# Exploring a minibinder's interface with molybdopterin synthase

Target, the catalytic subunit of a bacterial molybdopterin synthase: MKIVQTIITSEKIFIEQFRNAVSSPAAGAVVTFTGEVRDHDNGRAVRSLTYEVHPKAEVVLREIVESVIKLRDIEKVAVAHRFGLIPIGESAFIVAVSAAHRISAFKVCEEIVEKVKADLPIWKHQVFLDGTAEWVNSA

Starting minibinder, 82 residues: MILKLTKEEAKKLLEEQLKEAQSDENLRIFHMIKAATKDSKKTPPIYPYLSKNSTQEELNRVFKKIDKLKADKVFVKISKVR

This is the structural model for those sequences.
Amino acid sequence: MKIVQTIITSEKIFIEQFRNAVSSPAAGAVVTFTGEVRDHDNGRAVRSLTYEVHPKAEVVLREIVESVIKLRDIEKVAVAHRFGLIPIGESAFIVAVSAAHRISAFKVCEEIVEKVKADLPIWKHQVFLDGTAEWVNSA
Amino acid sequence: MILKLTKEEAKKLLEEQLKEAQSDENLRIFHMIKAATKDSKKTPPIYPYLSKNSTQEELNRVFKKIDKLKADKVFVKISKVR
């Protein structure tokens, strides 16, 4: 099965798990992406980031991945998005793609990242060091 | 999309989106609705889901949950998937 993992989880996620999950002797290329919590946004220092997730988000994540890989030849793909409180510097979102050719691996990874940010029913809440907070309109 | 609406505005939006989802077989609409107050962290969000098979009766149950939120306004977060 090309789709190894599509996970929505409150637990800490690690890039190495997903990188290793897509290993294949048939793959000449592996591309990974990690979206990590930054210590600032628009010049404001961030204290914390929390993701709230729709209960049906994992179904949506799988459908996004399925739609992207139908159009391109890849070996394996693994994707995770974390929800809940995420400390600065930790991964919120991981994509790993292996393929025979690097162009397919790059394109699939990019397309998954962009579609997740657009369509996944997950919403983030930033709290800043000054005590203010915002809801941000992207996954 | 994130909107800050009165309860009546939120209900009207949900009515319109129910019709939208019922008319587009491939469209599914996911919401998170939460009281727009400083104390809103103590109130669980409401998670509506609208598809071609959603009914007004199901939506009326969501409206009852919205009415119980202790706030004049709510945040409505929306994701549309085709």

The binder meets the target with three strands and a loop. The target's site offers an aromatic pair, Trp123 and Trp135, a patch formed by His54, Lys56, Val60 and Pro121, and the acidic residues Glu52, Glu63 and Asp119.

All structures and effects on binding here are computed, not measured. Each round modifies the current lead, the best design so far, and is judged against it.

## Round 1: S79V

Binder Ser79, on the third strand, rests against target Pro121. What happens with valine there?

Prediction: The variant is predicted to bind much better and becomes the current lead. Val79 touches target Asp119 and Trp123 as well as Pro121, and binder Tyr47 gains hydrogen bonds to target Glu52 and His54. The branched side chain probably fills space that serine leaves empty.

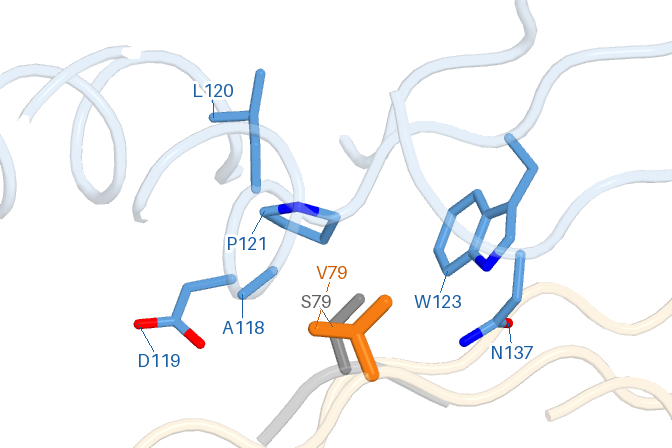
S79V, with the old side chain in gray, the new in orange, and target residues including Asp119, Pro121 and Trp123 in blue. These views use one predicted model apiece and draw its polar contacts as dashes; a bond that most other predictions lack is treated as absent in the text.

## Round 2: K77F

On the same strand, Lys77 lies against target Trp123 and Trp135. How does phenylalanine compare?

Prediction: Predicted binding is much stronger, and the replacement is kept. Phe77 has the same partners, so the likely gain is chemical: a nonpolar ring suits these tryptophans better than a flexible, charged chain.

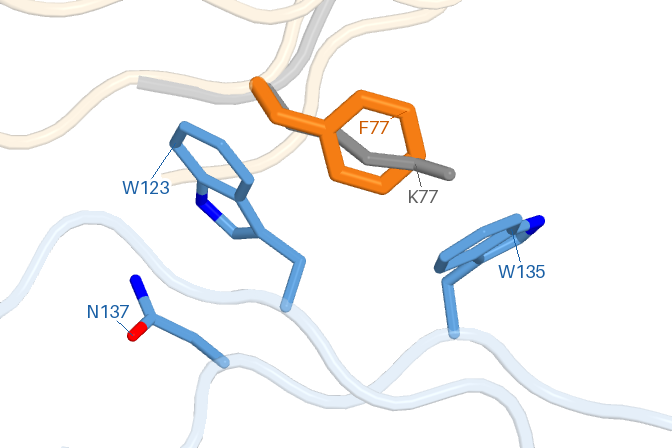
K77F beside target Trp123, Trp135 and Asn137.

## Round 3: H31Y + P48T + V79L

Binder His31, on the second strand, grazes target His54 and Trp123, while loop residue Pro48 makes a backbone hydrogen bond to that histidine. Val79 contacts target Asp119, Pro121 and Trp123. What if all three change?

Prediction: The combination is predicted to impair binding severely and is dropped. Tyr31 only brushes target His54, Thr48 loses the hydrogen bond, and Leu79 trades target Trp123 for Leu120. Binder Tyr47 also loses its packing. Either a disturbed loop or leucine's poorer fit could be responsible.

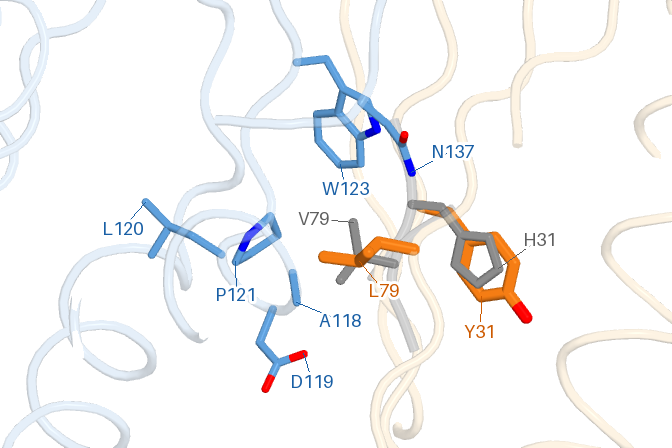
V79L and H31Y, with target residues including Leu120, Pro121 and Trp123.

## Round 4: F30Y

Phe30, on the binder's second strand, sits among target His54, Lys56, Val60 and Pro121. Does adding a hydroxyl matter?

Prediction: Predicted binding is essentially unchanged, so the current lead stands. Tyr30 keeps the same neighbors, suggesting that the ring does the work.

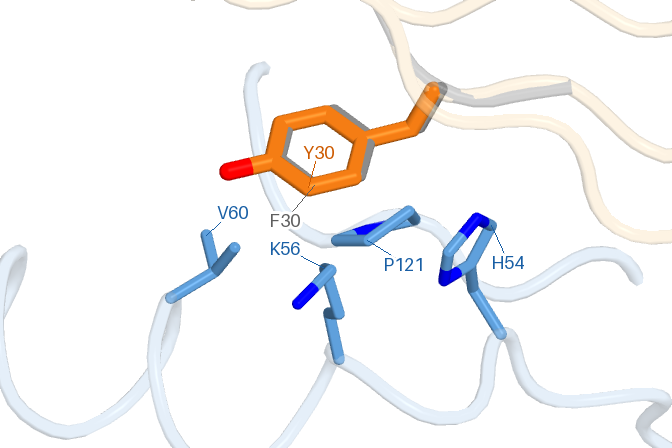
F30Y amid target His54, Lys56, Val60 and Pro121.

## Round 5: F30W

How does tryptophan fare in place of binder Phe30 on that same patch?

Prediction: This design is predicted to bind much worse and is set aside. Trp30 reaches the same residues, but binder Tyr49 loses contact with target Lys56. The larger ring may crowd the neighboring loop.

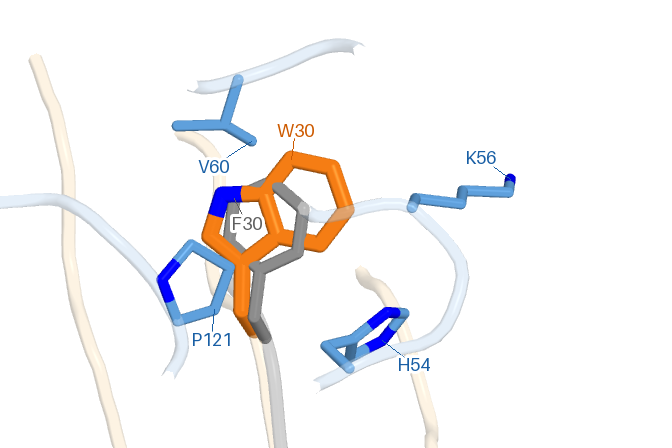
F30W with target His54, Lys56, Val60 and Pro121.

## Round 6: P48T + I78H + V81K

Binder Pro48 has its backbone hydrogen bond to target His54. On the third strand, Ile78 skims target Trp123 and Asn137, and Val81 meets target Asp119. What follows from replacing them together?

Prediction: Predicted binding is weaker, and none is kept. Thr48 and His78 preserve the earlier contacts, while Lys81 adds target Val60. These contacts neither explain the decline nor single out a replacement.

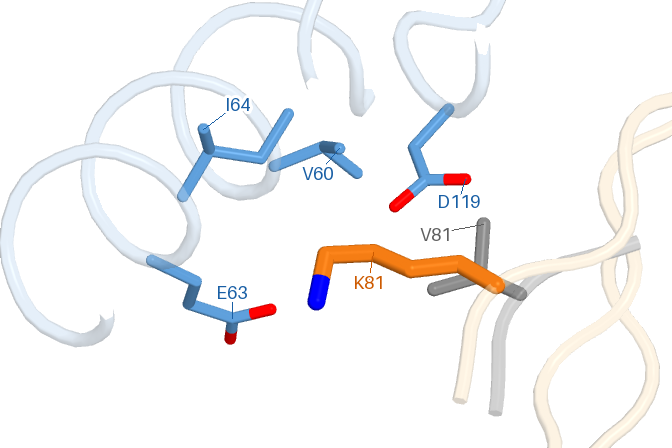
V81K near target Val60, Glu63 and Asp119.

## Round 7: M32R

Met32, on the second strand, spans target Glu52, Trp123 and Trp135. What does arginine do on this partly acidic, partly aromatic surface?

Prediction: Arginine is predicted to impair binding, so methionine stays. Arg32 touches target Glu52 and Trp123 without forming a salt bridge, and both it and binder Lys34 lose target Trp135. Nonpolar packing seems more useful here than charge.

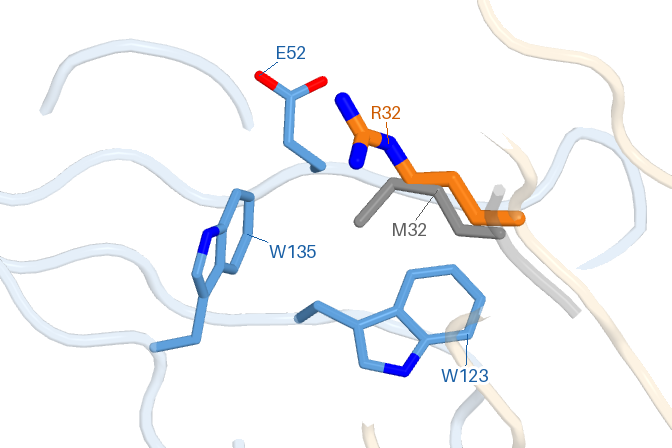
M32R beside target Glu52, Trp123 and Trp135.

## Round 8: V79A

Binder Val79 nestles against target Asp119, Pro121 and Trp123. What is the effect of trimming it to alanine?

Prediction: The variant is predicted to bind worse, and valine remains. Ala79 reaches only target Pro121, as serine does, which supports the idea that valine's branches fill useful space.

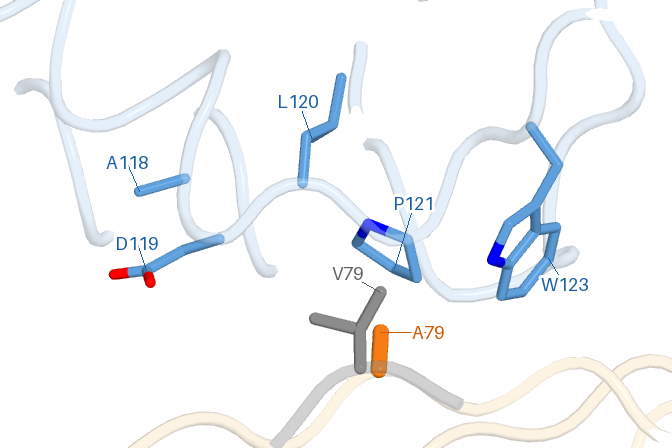
V79A with target residues including Asp119, Pro121 and Trp123.

## Round 9: V79T

Threonine has valine's shape but carries a hydroxyl. How does it compare with binder Val79 against those same target residues?

Prediction: Predicted binding is about the same, leaving the current lead in place. Thr79 holds target Asp119 and Pro121, though not Trp123. A compact, branched shape appears to matter more than polarity.

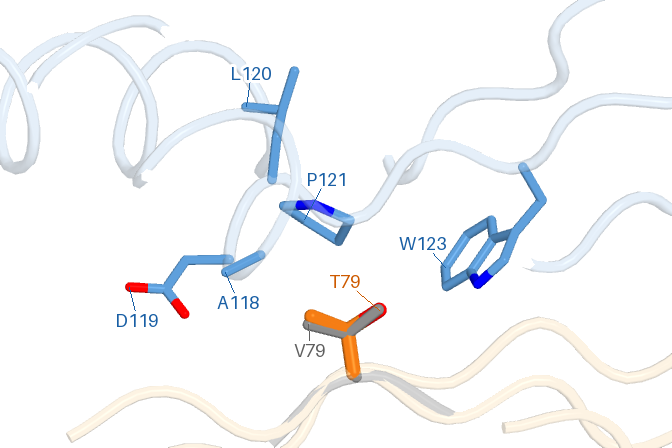
V79T near target Asp119, Pro121 and Trp123.

## Round 10: I2V

Ile2, on the binder's first strand, leans on target Trp135. What if it is one carbon shorter?

Prediction: Little change in binding is predicted, and isoleucine is retained. Val2 has no stable contact with the target, so this packing probably contributes little.

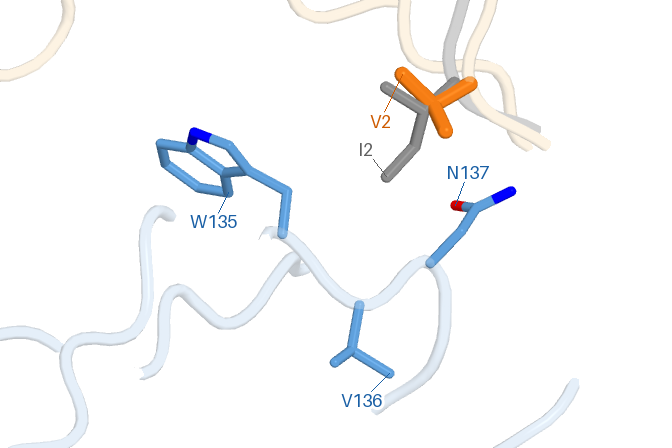
I2V alongside target Trp135, Val136 and Asn137.

## Round 11: F30T

Binder Phe30 covers target His54, Lys56, Val60 and Pro121. How does a small, branched residue serve here?

Prediction: Predicted binding is weaker, and threonine is not adopted. Thr30 keeps only target His54 and Pro121, while binder Val81 shifts from target Asp119 to Val60. Threonine is probably too small to cover the patch.

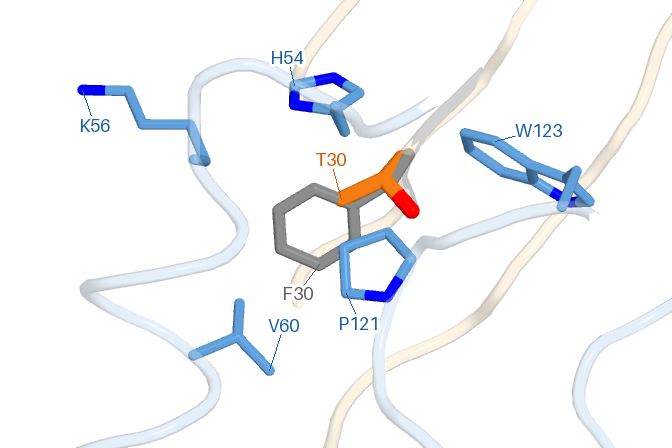
F30T with target residues including His54, Lys56, Val60 and Pro121.

## Round 12: Y47F

In the binder's loop, Tyr47 hydrogen-bonds to target Glu52 and lies along Val53, His54 and Pro55. What does removing its hydroxyl do?

Prediction: The variant is predicted to bind about equally well, and tyrosine stays. Phe47 loses the bond to target Glu52 but keeps the packing, touches target Trp123 and has a backbone hydrogen bond to His54. Either the hydroxyl matters little or these contacts compensate.

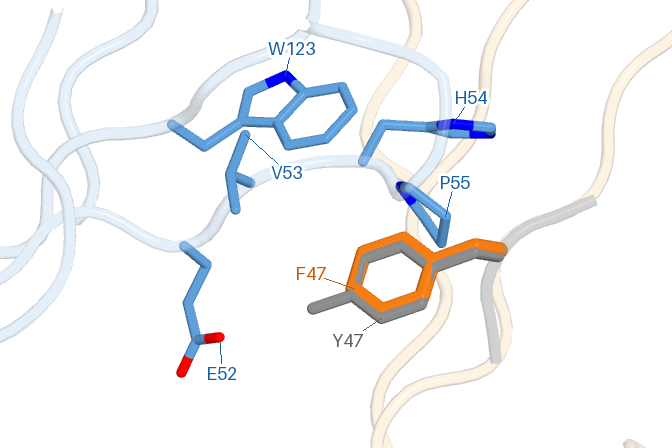
Y47F beside target Glu52, Val53, His54, Pro55 and Trp123.

## Round 13: Y49F

Nearby in the loop, Tyr49 rests on target Lys56. What does the same replacement do here?

Prediction: Predicted binding holds steady, and the current lead is unchanged. Phe49 still meets the lysine, so the hydroxyl appears dispensable.

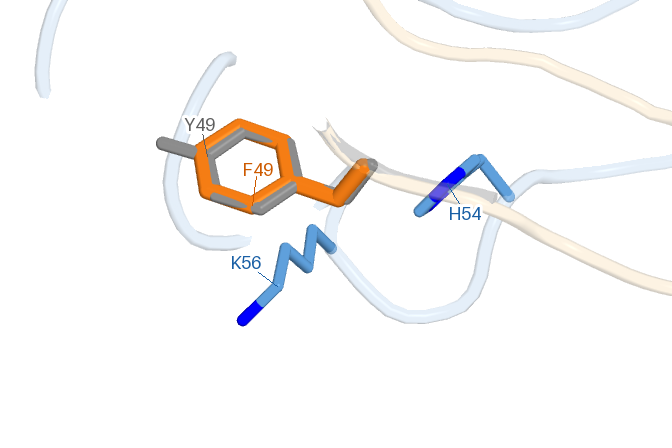
Y49F next to target His54 and Lys56.

## Round 14: F30Y + K41L + F75L

Binder Phe30 occupies the patch around target Val60, whereas Lys41 in the loop and Phe75 on the third strand make no lasting target contact. What comes of changing them together?

Prediction: The combination is predicted to improve binding and becomes the current lead. Tyr30 keeps its patch, Leu75 brushes target Trp135, and Leu41 settles against target Thr50, Glu52, His125 and Trp135. Binder Ile2 and Ser40 gain hydrogen bonds to target Asn137 and Trp135 respectively, and binder Lys34 forms a salt bridge with target Glu52.

Since F30Y alone is neutral, Leu41's new packing is a plausible cause, but no variant separates it from F75L.

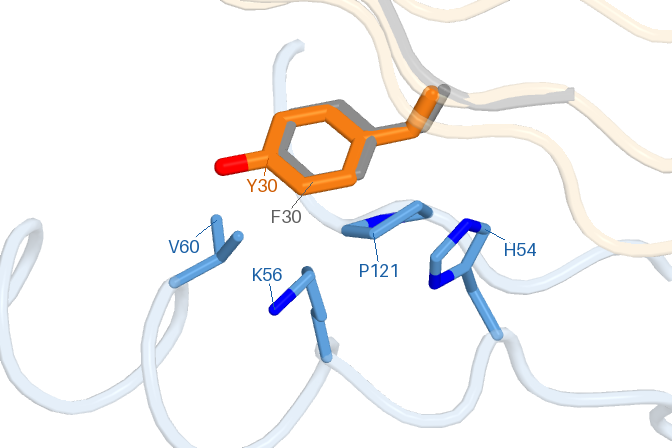
F30Y among target His54, Lys56, Val60 and Pro121.

## Round 15: Y30D + Y47W + L75I

Binder Tyr30 contacts target His54, Lys56, Val60 and Pro121. Tyr47 hydrogen-bonds to target Glu52 and the Val53 backbone, and Leu75 lightly touches target Trp135. How does this trio of replacements fare?

Prediction: Predicted binding is far weaker, and all three are discarded. Asp30 loses target Lys56 and Val60, Trp47 adds target Trp123 but forfeits the hydrogen bonds, and Ile75 makes no consistent contact. A short, charged residue on a largely nonpolar patch may be costly, though the effects cannot be separated.

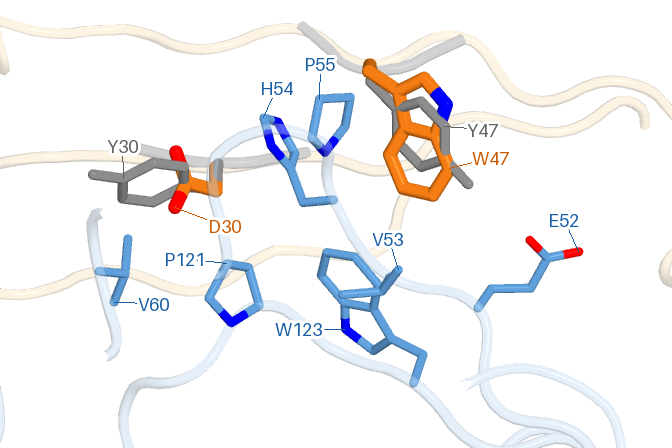
Y47W and Y30D with target residues including Glu52, His54, Val60 and Trp123.

## Round 16: K34F

Lys34, on the binder's second strand, pairs with target Glu52 and lies against Trp135. What happens when this lysine becomes phenylalanine?

Prediction: The design is predicted to bind worse, so lysine remains. Phe34 still touches target Trp135, but the salt bridge disappears, as do the hydrogen bonds from binder Ile2 and Ser40. Unlike at position 77, the charge here has a partner, which probably explains the difference.

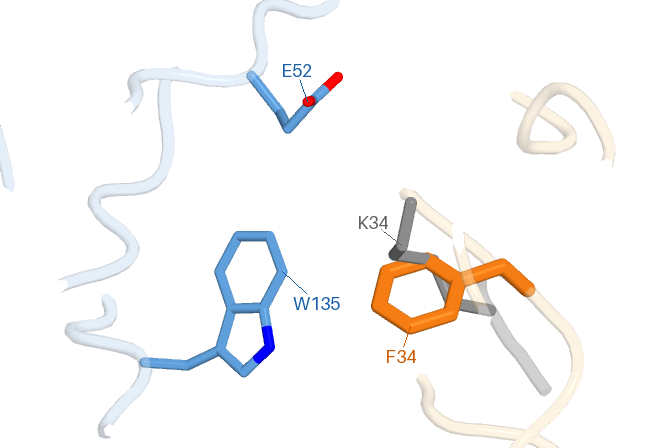
K34F beside target Glu52 and Trp135.

## Round 17: V79W

Binder Val79 still meets target Asp119, Pro121 and Trp123. What does the largest side chain do in its place?

Prediction: Tryptophan is predicted to impair binding greatly and is not kept. Trp79 reaches further, to target Ala118, Asn137 and Ser138, and hydrogen-bonds to the target backbone at Leu120 and Ile122. However, binder Ile2 loses its bond to target Asn137. The bulk may strain the overall fit despite the added contacts.

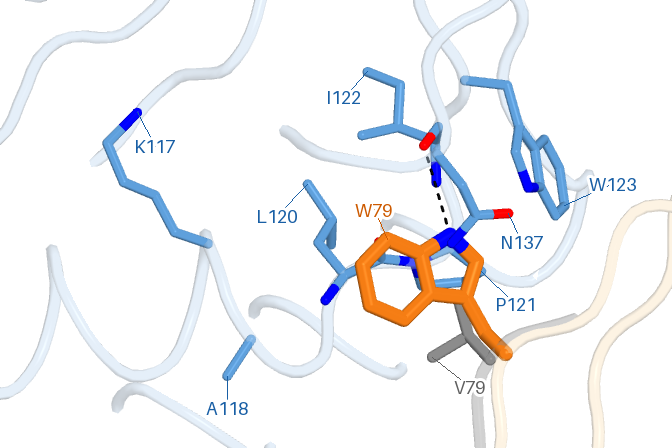
V79W among target residues including Leu120, Pro121, Ile122 and Trp123.

## What this target wants from a binder

The best design carries F30Y + K41L + F75L + K77F + S79V. It is predicted to bind much better than the start, with a confidently modelled interface.

Final sequence: MILKLTKEEAKKLLEEQLKEAQSDENLRIYHMIKAATKDSLKTPPIYPYLSKNSTQEELNRVFKKIDKLKADKVLVFIVKVR

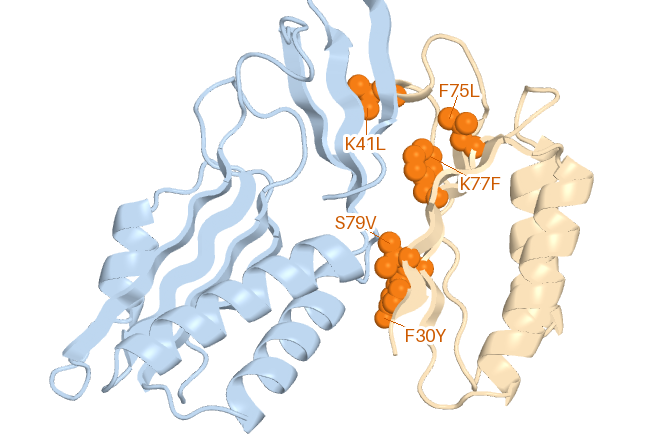
The final complex, with the target in pale blue, the binder in pale orange and side chains that differ from the start as orange spheres.

The predictions most clearly favor phenylalanine at binder position 77, against target Trp123 and Trp135, and compact, branched valine or threonine at 79, over target Pro121. On the second strand they favor phenylalanine or tyrosine at 30, methionine at 32, and lysine at 34 to pair with target Glu52. In the binder's loop, either tyrosine or phenylalanine serves at 47 and 49, and leucine at 41 may usefully extend the interface.

They disfavor both oversized and undersized side chains: tryptophan at 30 or 79, threonine at 30, and alanine or serine at 79. They also argue against putting positive charge at 32 or 77, facing the target's tryptophans, or removing it from 34, where it forms a salt bridge.